The starting design is a 64-residue minibinder that lays two helices across a surface made mostly of loops on a phage tail protein from Burkholderiaceae.

Target sequence: MPAITIPTTVESTPTTFTPAFPFVAQTNDFDDVFACAAMLSGKKIEEVREIAIAKTRHPARGPYYLGEERIAALLAQFGLVASVYKEVTKVADLPDVALLLVDYHAEMEMGRHILFHRAKATHTPGTTIEYALDPAPWQKPTDRVRTNFKSIAGHWAIGIHAMGAKAGAGK

Starting binder: MTEEEKENVLIISYAVKIFELKAFEELKKQAEKIEDEEEVDKLEKKFEENFQEISDYFNKLMAQ

Predicted starting complex, target first:
Amino acid sequence: MPAITIPTTVESTPTTFTPAFPFVAQTNDFDDVFACAAMLSGKKIEEVREIAIAKTRHPARGPYYLGEERIAALLAQFGLVASVYKEVTKVADLPDVALLLVDYHAEMEMGRHILFHRAKATHTPGTTIEYALDPAPWQKPTDRVRTNFKSIAGHWAIGIHAMGAKAGAGK
Amino acid sequence: MTEEEKENVLIISYAVKIFELKAFEELKKQAEKIEDEEEVDKLEKKFEENFQEISDYFNKLMAQ
């Protein structure tokens, strides 16, 4: 029985922070969603793949591509609720956790997913940090954490919420 | 690579991935229809190998 709690804080100083999820890189060009789910769940990417095969009818062999229904089914195995894709206008409109669909080409109907997180900074009350973890295997270590969202408009996102997490403020 | 060259490589990689996925799905469907299990295994192995090789080269290019 999964008991995943999404972190709401990140360890920080005035000049830096530590992402709240362990980094997991993709192992091929189509397992970006598995990498993101591994970061969210704290599981190895191979364990995520085995869960997808066992619980969501994911094929055990051959090439694949996960559509939004398959993404939602996978995340549900970790007690997470995923929205449909929604177009992003600005970063402030994103929920605190989301899959961002970046490098999207509408004619190909294809892009790649990175993991967005908004969390409170431990060094200063009332300060939040917005960042994304980019699992692409060709990223340099310094590029794995993205904090610049000025060009976010026109991308897409799947919002993610923990099923057992209640909005204490009635949201 | 220039930013334009990186964009072109990305577009091409998406096109190759889409083609590989659709070809695999159709060929596997036809092999299953005639219950040719040996051909299904061959297709799964070959397409997985091709997929990995293309992905490895794409990643090498993008890492420049």

On the binder's first helix, Y14 hydrogen-bonds to the backbone of target D103 and lies against H105, M108, M110 and G111, while binder L21 and F24 cover target P63. The second helix runs from salt bridges with target R61, past D29, to end beside W138. All structures and binding effects described here are computed, not measured. Each trial alters the baseline, the best design up to that point.

The first trial makes the swap E20->I in the first helix, and predicted binding is stronger. The glutamate only grazes target P63, whereas isoleucine rests against both P63 and F30. A branched hydrocarbon probably suits these nonpolar rings better than a carboxylate does. I20 joins the baseline.

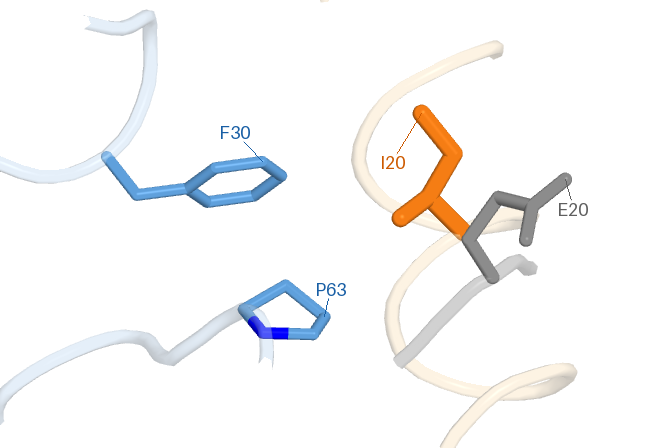
E20->I beside target F30 and P63, with the old side chain in gray, the new one in orange and target residues in blue. Only one of the repeated predictions is pictured each time, with dashes for its possible hydrogen bonds; the text follows the consensus of the predictions, so the two can differ.

With Y14->H + F24->L, both in the first helix, the design is predicted to bind far worse. In the baseline, Y14 holds the target's D103 backbone and F24 lies along target R61, G62 and P63. The variant has no reliable placement, and the effects of the two swaps cannot be separated.

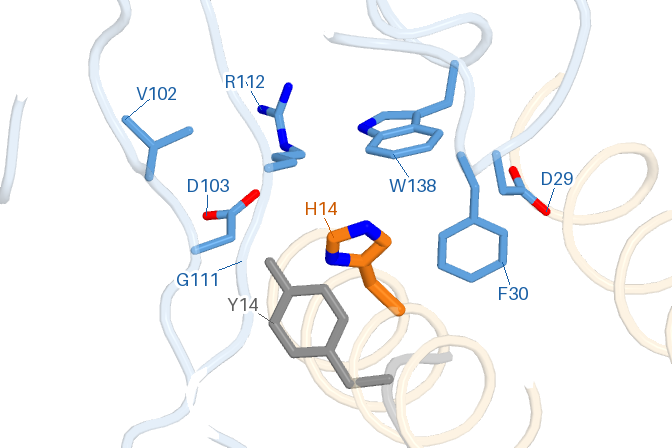
Y14->H, shown with target V102, D103, G111 and R112.

L21->W, also in the first helix, ranks lower. Leucine meets target F30, P63 and Y64; tryptophan keeps F30 but trades the other two for Y65. The indole may be too bulky to settle against the proline.

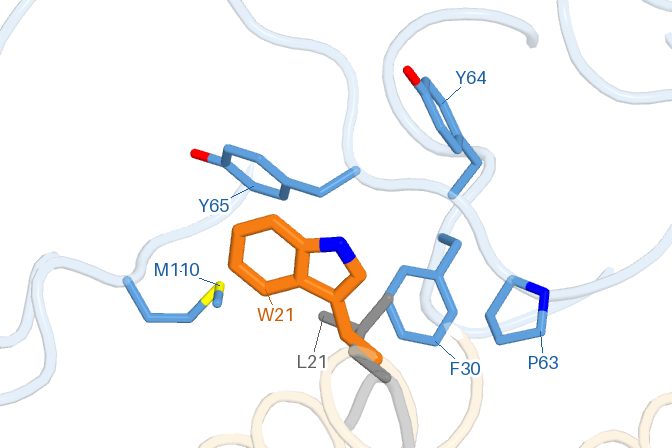
L21->W among target F30, P63, Y64 and Y65.

One turn earlier, I18->S is computed to be unfavorable. Isoleucine covers target M108 and M110, while serine merely brushes M110. Methionines offer a flexible, greasy surface that a short polar side chain seems ill suited to cover.

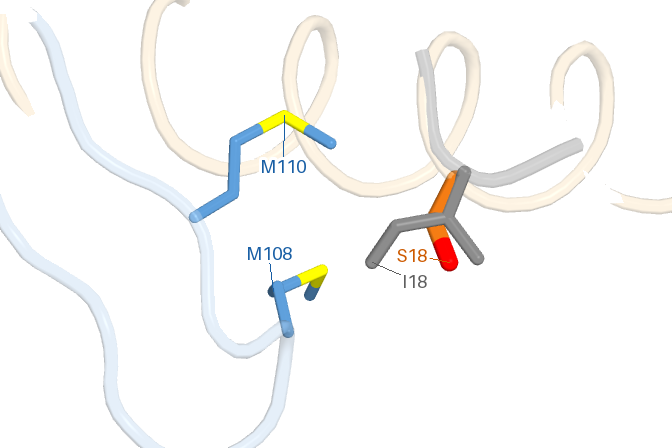
I18->S opposite target M108 and M110.

Near the end of the second helix, A63->F makes predicted binding far weaker. The alanine methyl sits against target W138, and with phenylalanine no dependable bound arrangement emerges. There may be little room for a ring so close to the tryptophan.

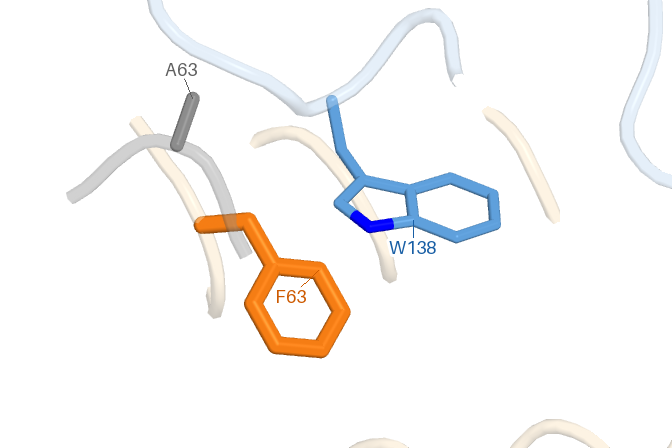
A63->F next to target W138.

The second-helix pair F51->Y + N59->S is predicted to be advantageous. Y51 keeps the ring's contacts with target F30, G62 and P63 and adds a hydrogen bond to the G62 backbone. Binder N59 leans on target P137, which the shorter serine hardly reaches, and binder Q52 gains a hydrogen bond to target N28. Either swap could be responsible, and both enter the baseline.

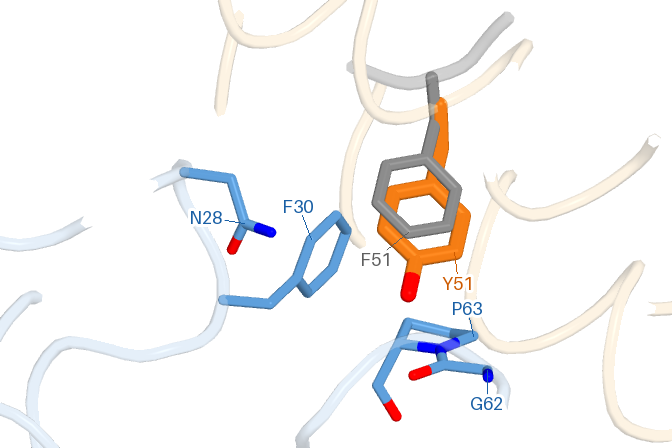
F51->Y with target N28, F30, G62 and P63.

Y14->A + D41->E, one swap in each helix, ranks far lower. Alanine retains only target H105, giving up the D103 hydrogen bond and the contacts with M110 and G111. Binder E41, though still acidic, fails to keep the salt bridge to target R61. Both ends of the interface lose contacts, and either loss may matter.

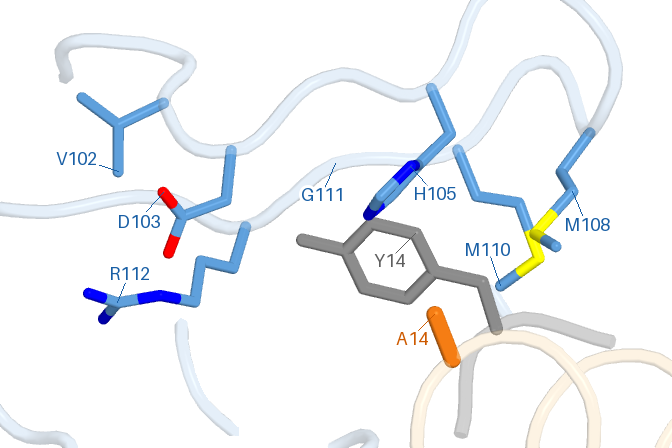
Y14->A facing target D103, H105, M110 and G111.

Predicted binding is weaker with K17->N + A63->L. In the first helix, asparagine keeps lysine's target neighbors D29, F30 and M110, but bonds to the side chain of D29 instead of its backbone. Binder L63 touches target Q139 as well as W138. Removing a positive charge near an aspartate could be costly, as could the added bulk at 63.

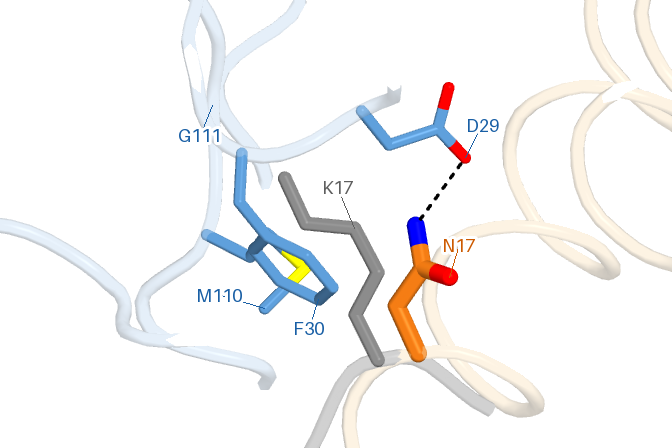
K17->N near target D29, F30 and M110.

F47->V, in the second helix, is predicted to be severely damaging. Phenylalanine lies against target P63, and the valine variant cannot be placed with confidence. A short, branched side chain may fail to reach the proline or may support the helix less well.

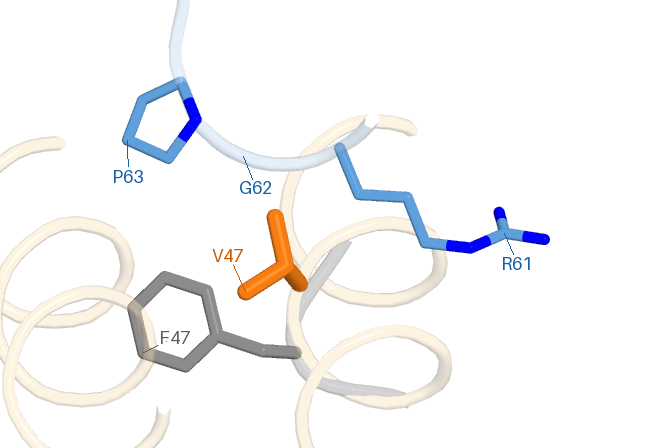
F47->V laid onto the baseline pose, beside target R61, G62 and P63.

After Y51->R, the design is predicted to bind much worse. Arginine forms a salt bridge with target D29 but abandons tyrosine's contacts with F30, G62 and P63, and binder E48 loses its salt bridge to target R61. The new charge pair apparently cannot replace a ring seated on this nonpolar patch.

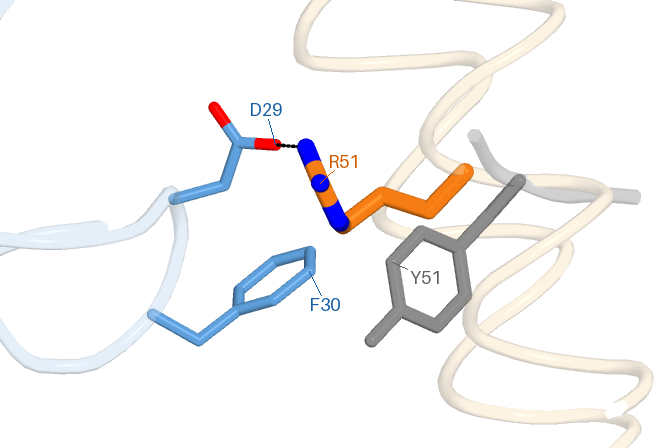
Y51->R with target D29 and F30, the old binder laid onto the new pose.

One turn further on, S55->D is computed to be strongly unfavorable. Serine fits against target N28 and hydrogen-bonds to both the backbone and side chain of D29. The variant yields no trustworthy pose, plausibly because a small hydrogen-bond donor has become a carboxylate facing another carboxylate.

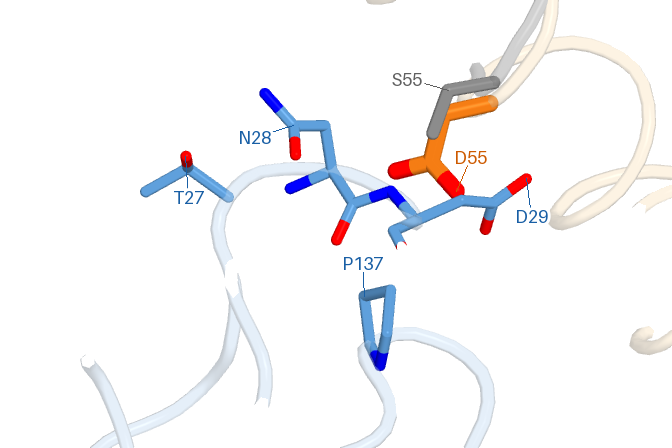
S55->D laid onto the baseline pose, near target T27, N28 and D29.

F24->Q is predicted to be tolerated, ranking about level with the baseline. The ring's contact with target G62 and P63 gives way to hydrogen bonds with both backbones, while glutamine still touches the proline. This loop edge seems to accept either chemistry. The baseline keeps F24.

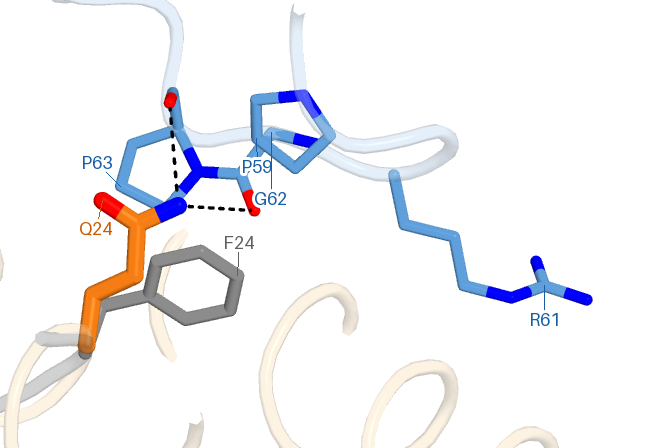
F24->Q along target R61, G62 and P63.

Y14->T ranks far lower, with no reliable pose. Threonine has a hydroxyl too, but probably lacks the reach to bond to the target's D103 backbone and the flat surface to cover H105, M110 and G111. Made alone, this swap shows how much the prediction depends on position 14.

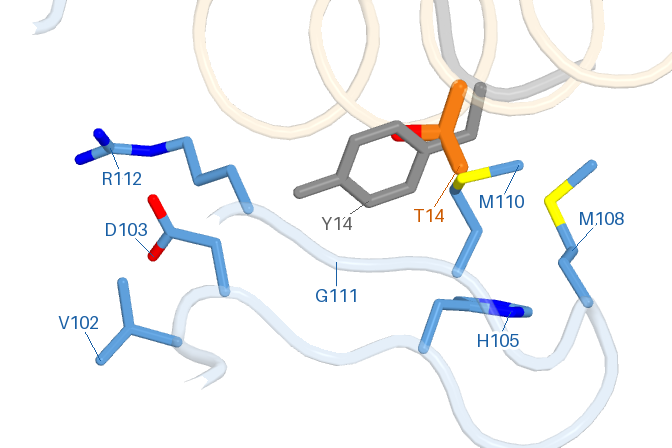
Y14->T laid onto the baseline pose, with target D103, H105, M110 and G111.

For Y14->T + D56->T, predicted binding is again far weaker and the placement uncertain. In the baseline, second-helix D56 only skims target T27. Losing the tyrosine is enough to account for the result, and the second swap brings no rescue.

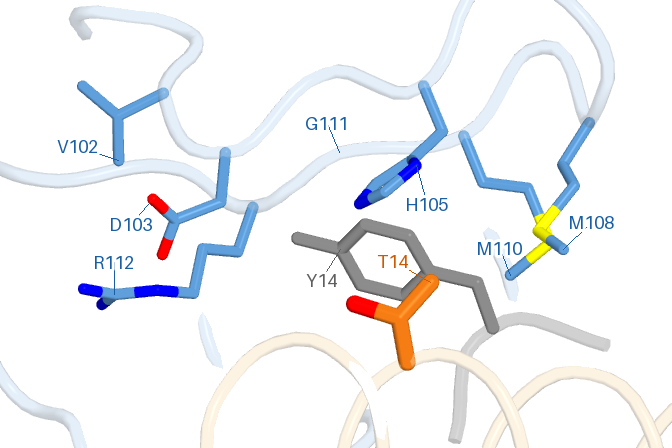
Y14->T amid target D103, H105, M108 and M110.

The second-helix swaps K45->W + A63->L are computed to be unfavorable. Position 45 still meets target R61 and position 63 still meets target W138, so the contacts offer no explanation. Every variant with a larger residue at 63 has ranked lower, which suggests crowding, although leucine is not tested alone.

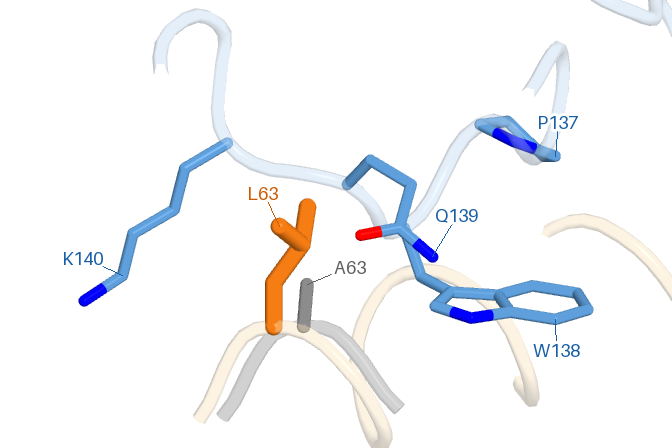
A63->L beside target P137, W138 and Q139.

K45->R + Y51->F leaves predicted binding essentially unchanged, and neither swap is kept. Arginine stays against target R61, bringing like charges close. Phenylalanine preserves the ring contacts but loses the bond to the target's G62 backbone, which binder E48 now engages. The hydroxyl thus looks dispensable here, a reason not to credit the earlier paired gain to Y51 alone.

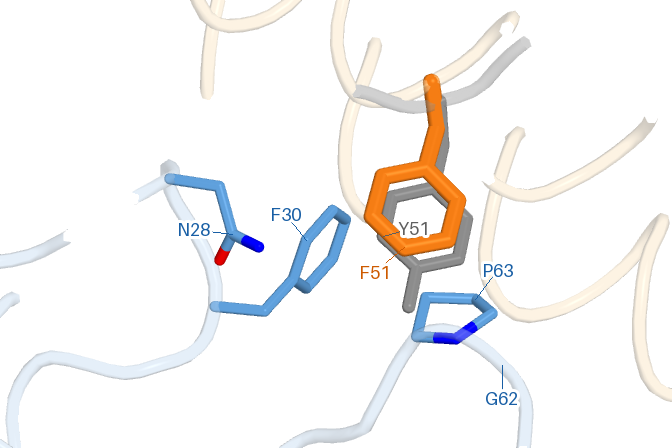
Y51->F against target F30, G62 and P63.

L21->F + F58->Y, one swap per helix, is predicted to bind far worse. F21 adds target Y64 and M110 to leucine's contacts, while Y58 loses phenylalanine's faint touch on target D29. The binder shifts, and its Y14 no longer bonds to target D103. Extra local contact may come at the expense of the overall fit, though neither swap is isolated.

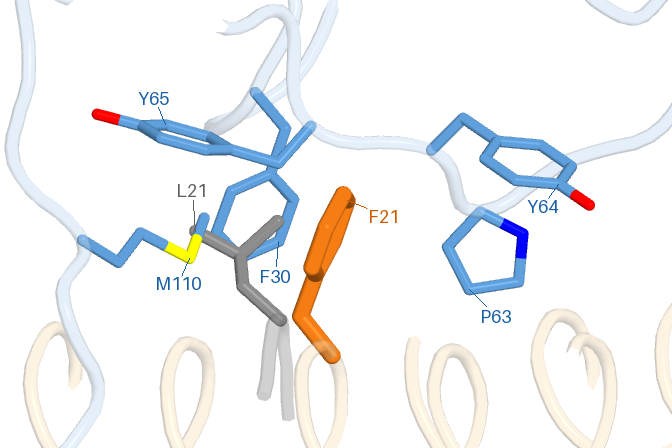
L21->F with target F30, P63, Y64, Y65 and M110, the old binder laid onto the new pose.

Y14->D is predicted to be highly damaging, and no convincing complex forms in the model. Aspartate removes the ring that lies on target H105, M110 and G111, and would presumably put a short, charged group where it is partly shielded from water.

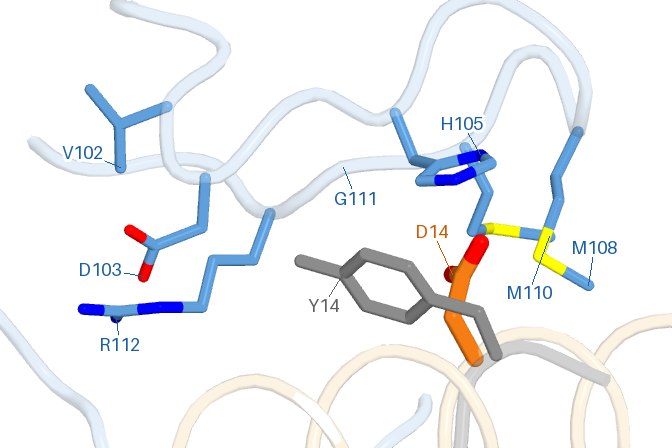
Y14->D laid onto the baseline pose, near target D103, H105 and M110.

The best design of the series carries E20->I + F51->Y + N59->S. It ranks far higher than the start, and its interface is predicted with confidence.

Final binder: MTEEEKENVLIISYAVKIFILKAFEELKKQAEKIEDEEEVDKLEKKFEENYQEISDYFSKLMAQ

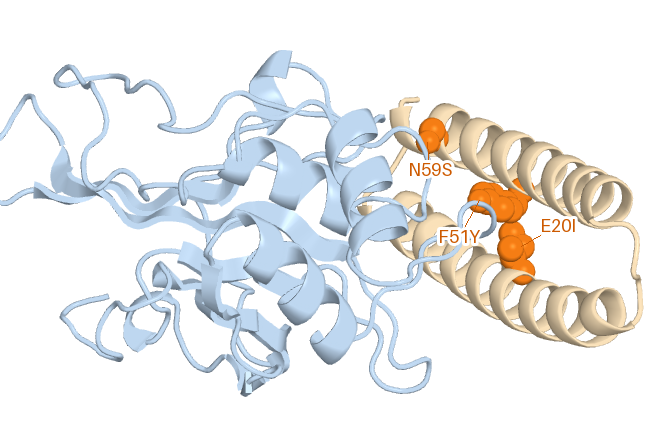
The final complex, with the target in pale blue, the binder in pale orange and side chains that differ from the start as orange spheres.

The predictions favor a binder that covers two largely nonpolar patches. At the target loop from D103 to G111, they call for tyrosine at binder position 14, supplying a ring and a backbone hydrogen bond, and a hydrophobic side chain such as isoleucine at 18. Around target F30 and P63, they favor isoleucine at 20, leucine at 21 and aromatic rings at 47 and 51, while 24 accepts phenylalanine or glutamine. The remaining contacts appear to suit small residues: serine at 55 to bond with target D29, and alanine at 63 against target W138. The swaps to avoid, by these predictions, are those that shorten 14, 18 or 47, enlarge 21 or 63, replace the ring at 51 with a charge, or put an acid at 20 or 55.